# Designing a minibinder against an ABM domain-containing protein

The target is an ABM domain-containing protein from Rubrobacteraceae, and the sequence used here may be one domain of it. The binder is a helical miniprotein of 83 residues.

Target sequence: MYAVVAIFNLERAWDEEQQRTVEEQLIPTTRQVPGFVSGYWMSDPAEPRTHVLTIWDTEEQARTFIGFVQGRRPDAEKAGVSYESMTAVEVIGEAHR

Starting binder: MSEEERRRRKREIAERLEKKNRKLEADPDDPEVMKEIIDILEEGAKVLQNSFVDGALNQAKKPGISGKTIYLIGQFFINILRQ

Predicted complex (target, then binder):
Amino acid sequence: MYAVVAIFNLERAWDEEQQRTVEEQLIPTTRQVPGFVSGYWMSDPAEPRTHVLTIWDTEEQARTFIGFVQGRRPDAEKAGVSYESMTAVEVIGEAHR
Amino acid sequence: MSEEERRRRKREIAERLEKKNRKLEADPDDPEVMKEIIDILEEGAKVLQNSFVDGALNQAKKPGISGKTIYLIGQFFINILRQ
């Protein structure tokens, strides 16, 4: 099981339009990528940044998803979003309540 | 394009893509099947108008792309087209 850990920088503070994009476009589309298990889309109220954690069945699926996100870069830049980092890492432990 | 026409177009593309994706799964190194799939992905991207779909298409068109990765992209398109 693999995780993708991503950090994005925003030109402007988090707002309702950006929240709507996450809920109506990013999350529903990501859930359709083969191997998606779960995810958290997180906003930093102190800085114009987002953190996204997604969990995948396999390393190949996680890295394929990274490719999808990197392929969106031109559209993201037009929307004032730049990519700081995006990393695939193995899940070596998990816990849930 | 009407909503009904869009749904019919999506079903048609998904059916064609699924057939070719099954062929690729059986023979991942078939360059003609890979090319046919990429052509269908281009059709799908125009109908879907989705930035993740565009990103996946860009990945599929990169030189040296593996048949396994194209297969995963094909499954992604099928999932989206069938919503």

The site is formed mainly by two helical stretches of the target. One carries T29, T30 and Q32 and runs into a loop at V33 and P34. The other extends from E60 to D75, with the nonpolar F65, F68 and V69 in its middle, alongside G67 and G71 and followed by R72.

The binder meets this surface with its third and fourth helices. From helix 3, F52 lies between the two target stretches, A56 and Q59 touch target F68, and S51 and N58 make hydrogen bonds. Helix 4 runs from K68 and L72, beside target E60, through I73 and F76 to N79 and I80, beside target Q32.

All structures and binding effects here come from computation rather than experiment. Each candidate is made from, and compared with, the best design so far, called the template.

1. L72W causes a large decrease in predicted affinity. The leucine, on binder helix 4, rests against target E60, Q61 and T64. Tryptophan keeps Q61 and reaches P34 but leaves the other two, and binder Q59 loses its hydrogen bond to the backbone of target F68. The indole is probably too bulky to sit where leucine does. The starting design remains the template.

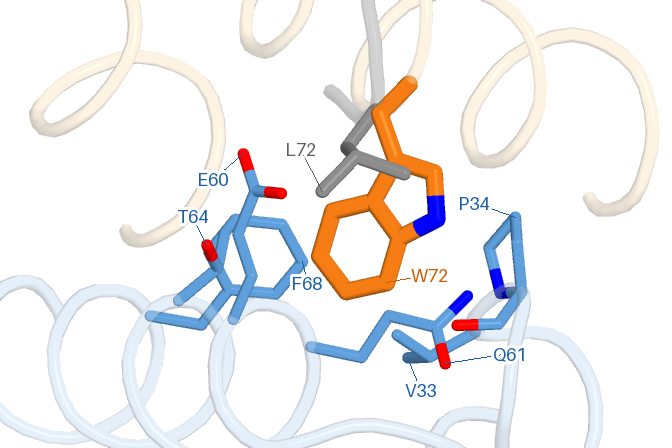
L72W, with the old side chain in gray, the new one in orange, and target V33, P34, E60, Q61, T64 and F68 in blue. Each close-up shows one of several predicted models, with close polar atoms joined by dashes; the description keeps to bonds found in a majority of the models.

2. With I80M, predicted affinity increases. Near the end of helix 4, isoleucine touches only target Q32, whereas methionine lies against both Q32 and T29. The longer, unbranched chain seems able to cover surface that isoleucine cannot reach. This candidate becomes the template.

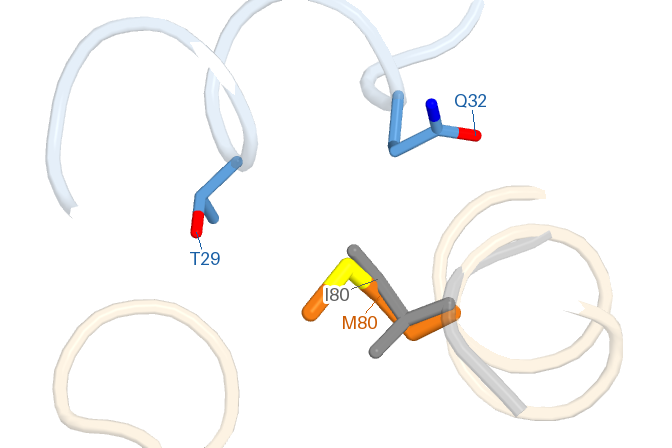
I80M beside target T29 and Q32.

3. G55W is predicted to be very harmful. This glycine in helix 3 just grazes target G67, F68, G71 and R72. Tryptophan makes contact with G71, R72 and D75, but binder S51 no longer packs against target R72, and binder F52 parts from target F65. The helices likely pass so closely here that a large side chain wedges them apart. The template keeps its glycine.

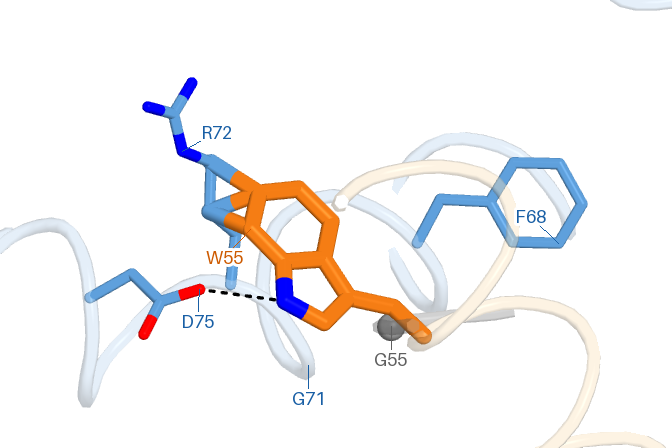
G55W with target F68, G71, R72 and D75.

4. F52N decreases predicted affinity. The phenylalanine on helix 3 sits among target L26, T29, F65 and R72. Asparagine forms hydrogen bonds to T29, T30 and R72, but gives up the nonpolar L26 and F65. Meanwhile, binder N50 and S51 lose their own hydrogen bonds to target T29 and R72, and binder F76 comes away from T29. The new polar contacts apparently do not make up for these losses, and the mutation is dropped.

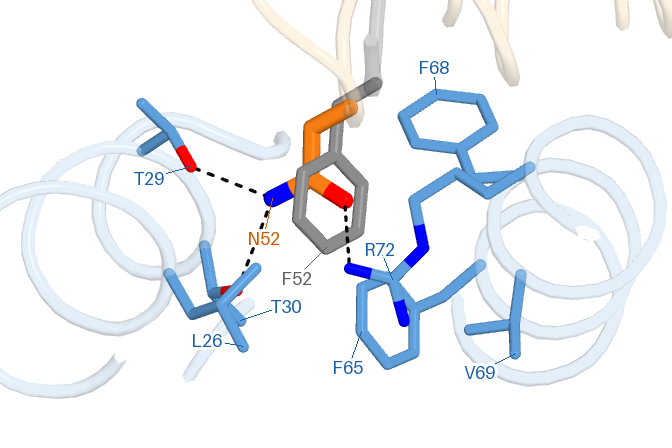
F52N among target L26, T29, T30, F65, F68, V69 and R72.

5. F52L is predicted to be helpful. Leucine retains target T29 and F65 while exchanging L26 and R72 for F68 and V69, and binder N50 now nestles against T29 as well. A compact, branched aliphatic group may fit the hydrophobic middle of the site better than a flat ring. The template now carries L52 and M80.

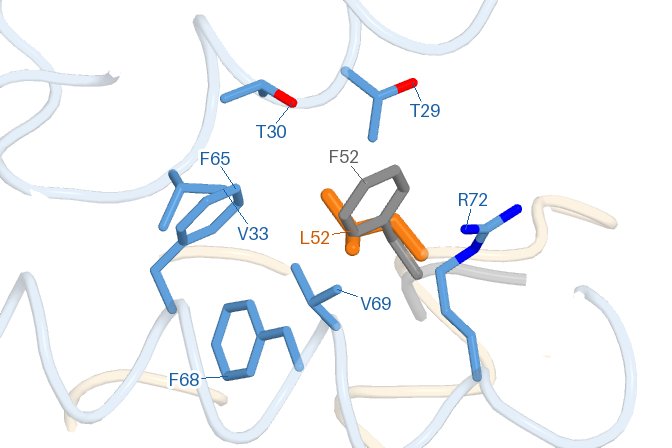
F52L among target T29, T30, V33, F65, F68, V69 and R72.

6. Combining S51D and A56V sharply decreases predicted affinity. In the template, these helix 3 residues supply a hydrogen bond to target R72 and a contact with target F68, respectively. The candidate cannot be placed reliably on the target, so there are no new contacts to read. Valine might crowd F68, or aspartate might be repelled by target D75, but the effects cannot be separated. Neither mutation is kept.

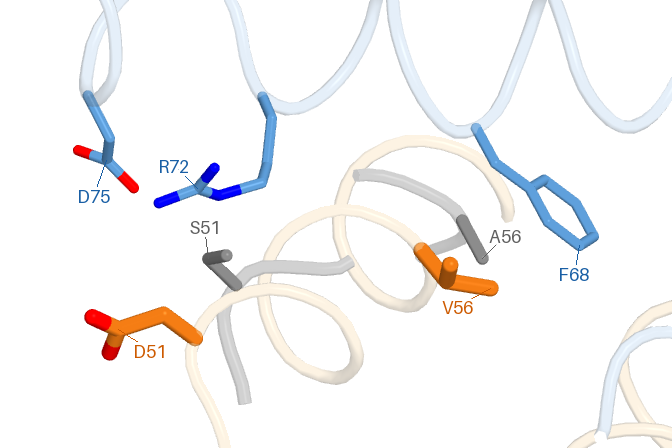
S51D and A56V with target F68, R72 and D75.

7. The pair L52A and M80G is predicted to be strongly harmful. Binder L52 had been touching target T29, F65, F68 and V69, and binder M80 target T29 and Q32. With both cut back, no trustworthy binding geometry emerges. Lost nonpolar surface is a plausible cause, and glycine may also loosen helix 4, though the share of each mutation is unknown. The template stands.

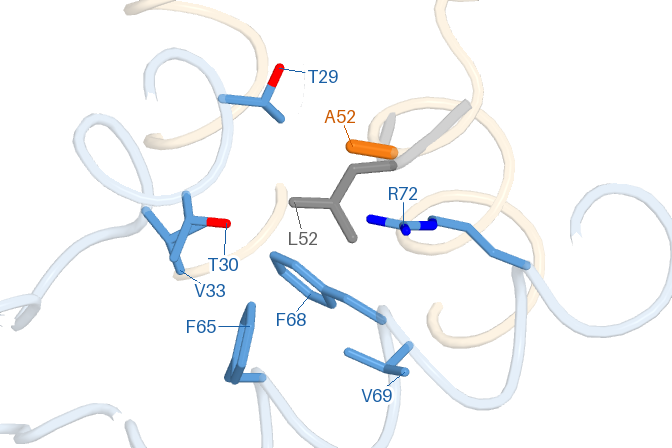
L52A with target T29, T30, V33, F65, F68, V69 and R72.

8. Predicted affinity decreases when L52F and N58H are made together. The restored phenylalanine returns to target L26 and R72 at the expense of F68 and V69. Further along helix 3, histidine loses the asparagine's hydrogen bond to the backbone of target G71 and finds no stable partner. Binder N50 also stops packing against target T29, and binder Q59 loses its bond to the F68 backbone. Undoing candidate 5 could account for the decrease, so the histidine's role is uncertain. Both are discarded.

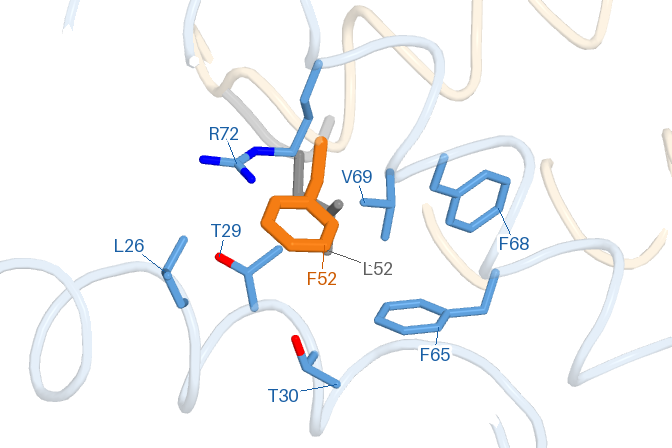
L52F with target L26, T29, T30, F65, F68, V69 and R72.

9. K68N is predicted to be harmless, with affinity about the same. The lysine, early in helix 4, leans on target E60 and forms a salt bridge with it, while asparagine scarcely reaches that residue. The ion pair seems to be worth little, as is common at the rim of an interface, where water competes for both charges. With no gain, the template retains K68.

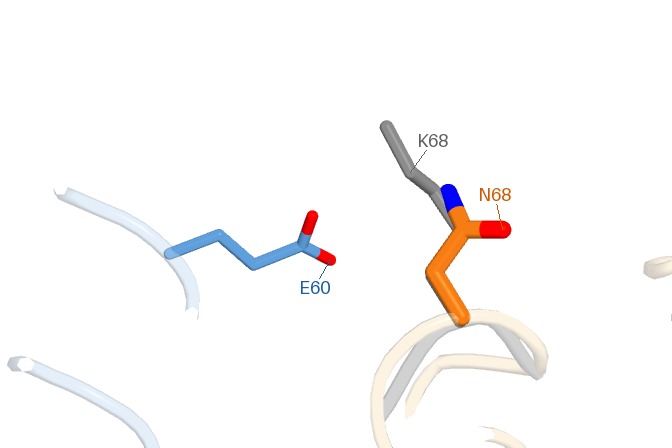
K68N next to target E60.

10. K68Y with F76N brings a large decrease in predicted affinity. In the template, binder K68 pairs with target E60, and binder F76, in the middle of helix 4, spans target T29, Q32, V33, P34 and F68. The modelled complex is too uncertain to show what replaces these contacts. Trading so well-surrounded a ring for a small polar amide is the likelier cause, but neither mutation is tested alone. The template is unchanged.

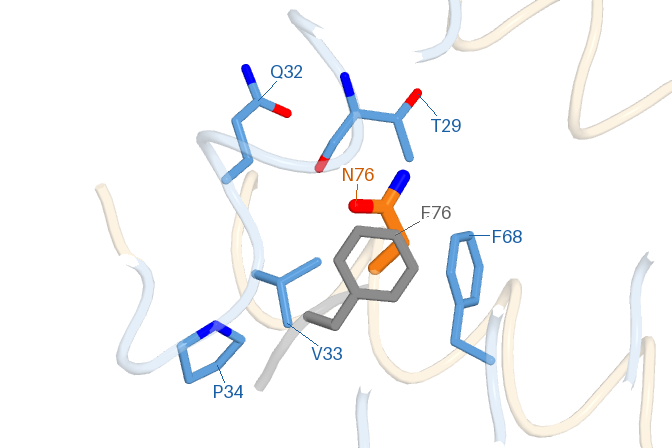
F76N with target T29, Q32, V33, P34 and F68.

11. I73W is predicted to be severely harmful. The isoleucine on helix 4 rests directly on target F68, and with tryptophan there the binder has no dependable placement. Presumably the gap above F68 is too small for an indole, although no contacts are available to confirm it. I73 stays in the template.

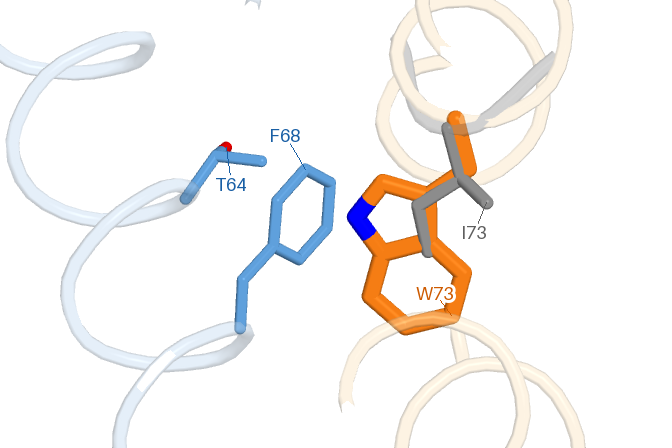
I73W beside target T64 and F68.

12. L52M leaves predicted affinity essentially unchanged. Methionine reproduces the leucine's contacts with target T29, F65, F68 and V69 and adds R72. Against that, packing is lost between binder N50 and target T29, and between binder F76 and target P34. The pocket appears to accept either medium-sized aliphatic chain, and leucine is retained.

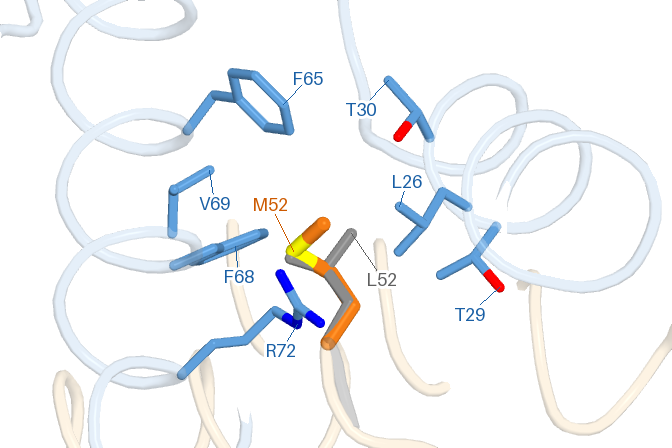
L52M among target L26, T29, T30, F65, F68, V69 and R72.

13. For L72H, predicted affinity decreases. Histidine touches target E60 and hydrogen-bonds to it, but lacks the leucine's contacts with Q61 and T64. Elsewhere, binder S51 gains a hydrogen bond to target D75, and binder Q59 loses its bond to the backbone of target F68. Taken with L72W, this suggests that leucine's fit along the target helix is worth more than what either ring offers. The histidine is not carried forward.

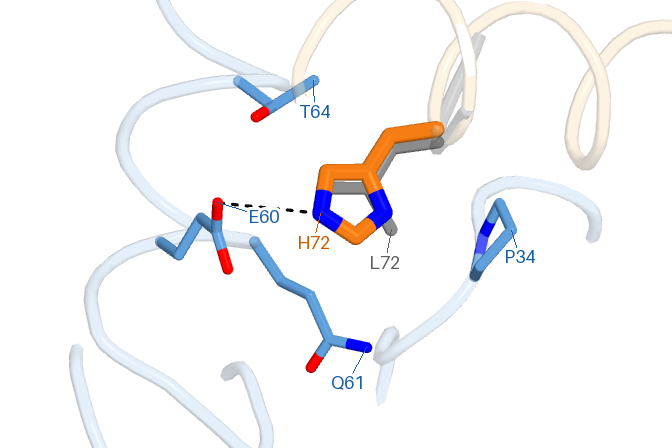
L72H with target P34, E60, Q61 and T64.

14. F76I greatly decreases predicted affinity. Isoleucine holds on to target V33, P34 and F68 but does not reach T29 or Q32. The change spreads across the interface: binder L52 leaves target F65, binder L72 leaves target E60 and Q61, and binder S51 forms new hydrogen bonds to target Q25. The binder seems to shift as a whole once the ring is gone. F76 is kept.

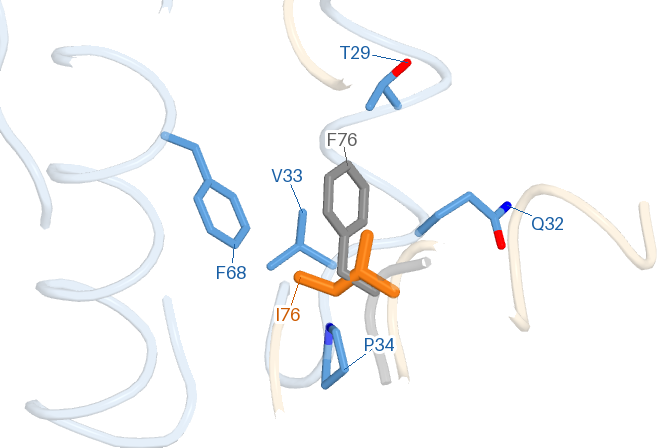
F76I with target T29, Q32, V33, P34 and F68.

15. F76L is predicted to be harmful, though less so than isoleucine. Leucine keeps target Q32, V33 and F68 and loses T29 and P34. Binder L52 and L72 shed the same contacts as in the previous candidate, and binder S51 again finds target Q25. Hydrophobicity alone looks insufficient here, and the breadth of the phenyl ring probably helps to seat the binder. The template stays as it is.

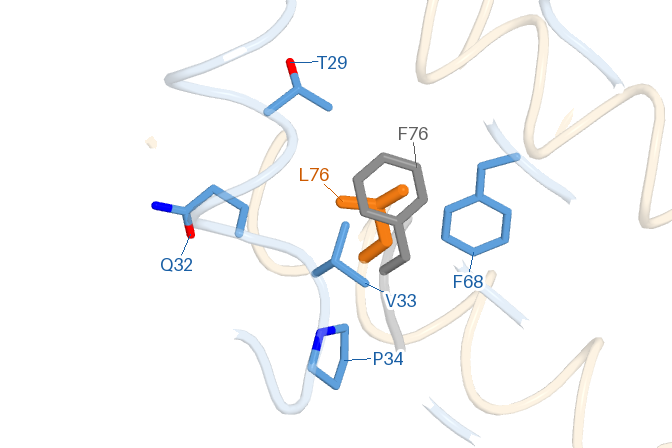
F76L with target T29, Q32, V33, P34 and F68.

16. After G55F, predicted affinity decreases steeply. Where glycine only skims the target helix, the ring presses on G71, R72 and D75. Binder L52 loses target F65, and binder N58 loses its hydrogen bond to the backbone of target G71. Binder D54 does move away from the like-charged target D75, and binder Q75 gains a contact with target P34, but these evidently fail to compensate. As with tryptophan, lack of room is the likely explanation, and glycine remains.

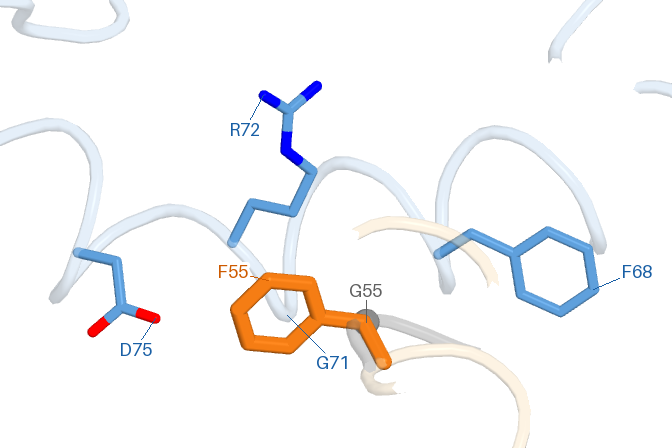
G55F with target F68, G71, R72 and D75.

17. N58T makes no appreciable difference to predicted affinity. The asparagine's hydrogen bond to the backbone of target G71 gives way to a simple contact between threonine and the same glycine. That bond therefore seems replaceable, at least by a residue that stays in touch with G71. The template keeps N58.

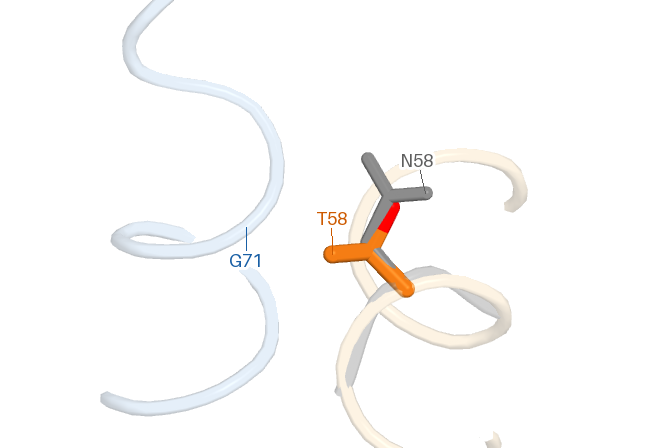
N58T next to target G71.

18. Q59Y and I73T together increase predicted affinity. On helix 3, tyrosine lies against target G67 and F68 as glutamine did, but without the hydrogen bond to the F68 backbone. On helix 4, threonine preserves the isoleucine's contact with target F68. Binder S51 gains a hydrogen bond to target D75, while binder L52 loses target F65. An aromatic ring may lie well on the flat surface that a helical glycine leaves open, but the contacts do not clearly explain the gain, and neither mutation can be credited alone. Both enter the template.

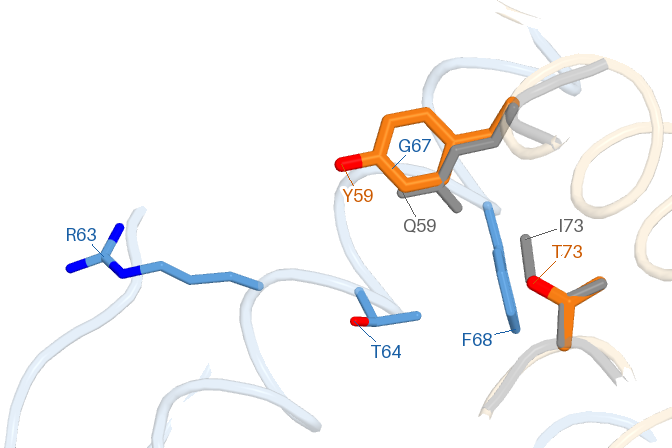
Q59Y and I73T with target R63, T64, G67 and F68.

The best design overall is candidate 18, which carries F52L, Q59Y, I73T and I80M. Its predicted affinity is far higher than that of the starting binder, and its interface is modelled with confidence.

Final binder: MSEEERRRRKREIAERLEKKNRKLEADPDDPEVMKEIIDILEEGAKVLQNSLVDGALNYAKKPGISGKTIYLTGQFFINMLRQ

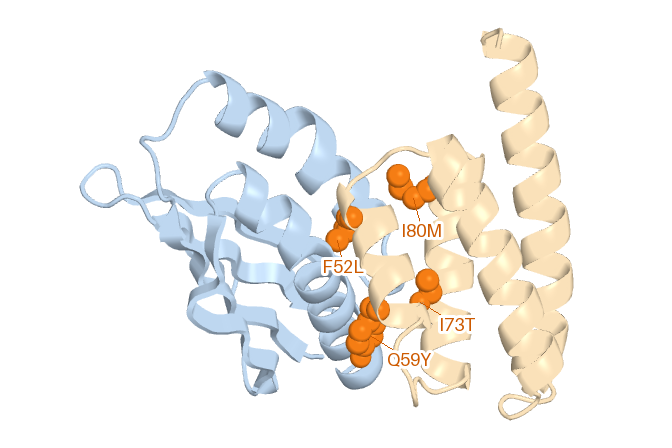
The final complex, with the target in pale blue, the binder in pale orange, and the side chains changed by F52L, Q59Y, I73T and I80M as orange spheres.

The predictions favor a binder that fits closely around target F68 and reaches across to T29, Q32, V33 and P34. Binder positions 52, 72 and 76 appear to carry much of this interface. Position 52 does best with leucine or methionine, ahead of phenylalanine and then asparagine. Position 76 favors phenylalanine over smaller aliphatic residues, and position 72 favors leucine over histidine or tryptophan. At position 80, methionine is preferred to isoleucine, probably for its reach to target T29. Tyrosine at 59 and threonine at 73 are favored as a pair. The binder's edge positions are more forgiving, accepting asparagine at 68 or threonine at 58.

The predictions argue against bulk where the helices approach closely, so binder position 55 is best left as glycine and position 73 kept modest in size. They also disfavor trimming positions 52 and 80 together, and combining aspartate at 51 with valine at 56. Above all, avoid giving up well-fitted nonpolar contacts for hydrogen bonds, a trade that lowers predicted affinity at both 52 and 72.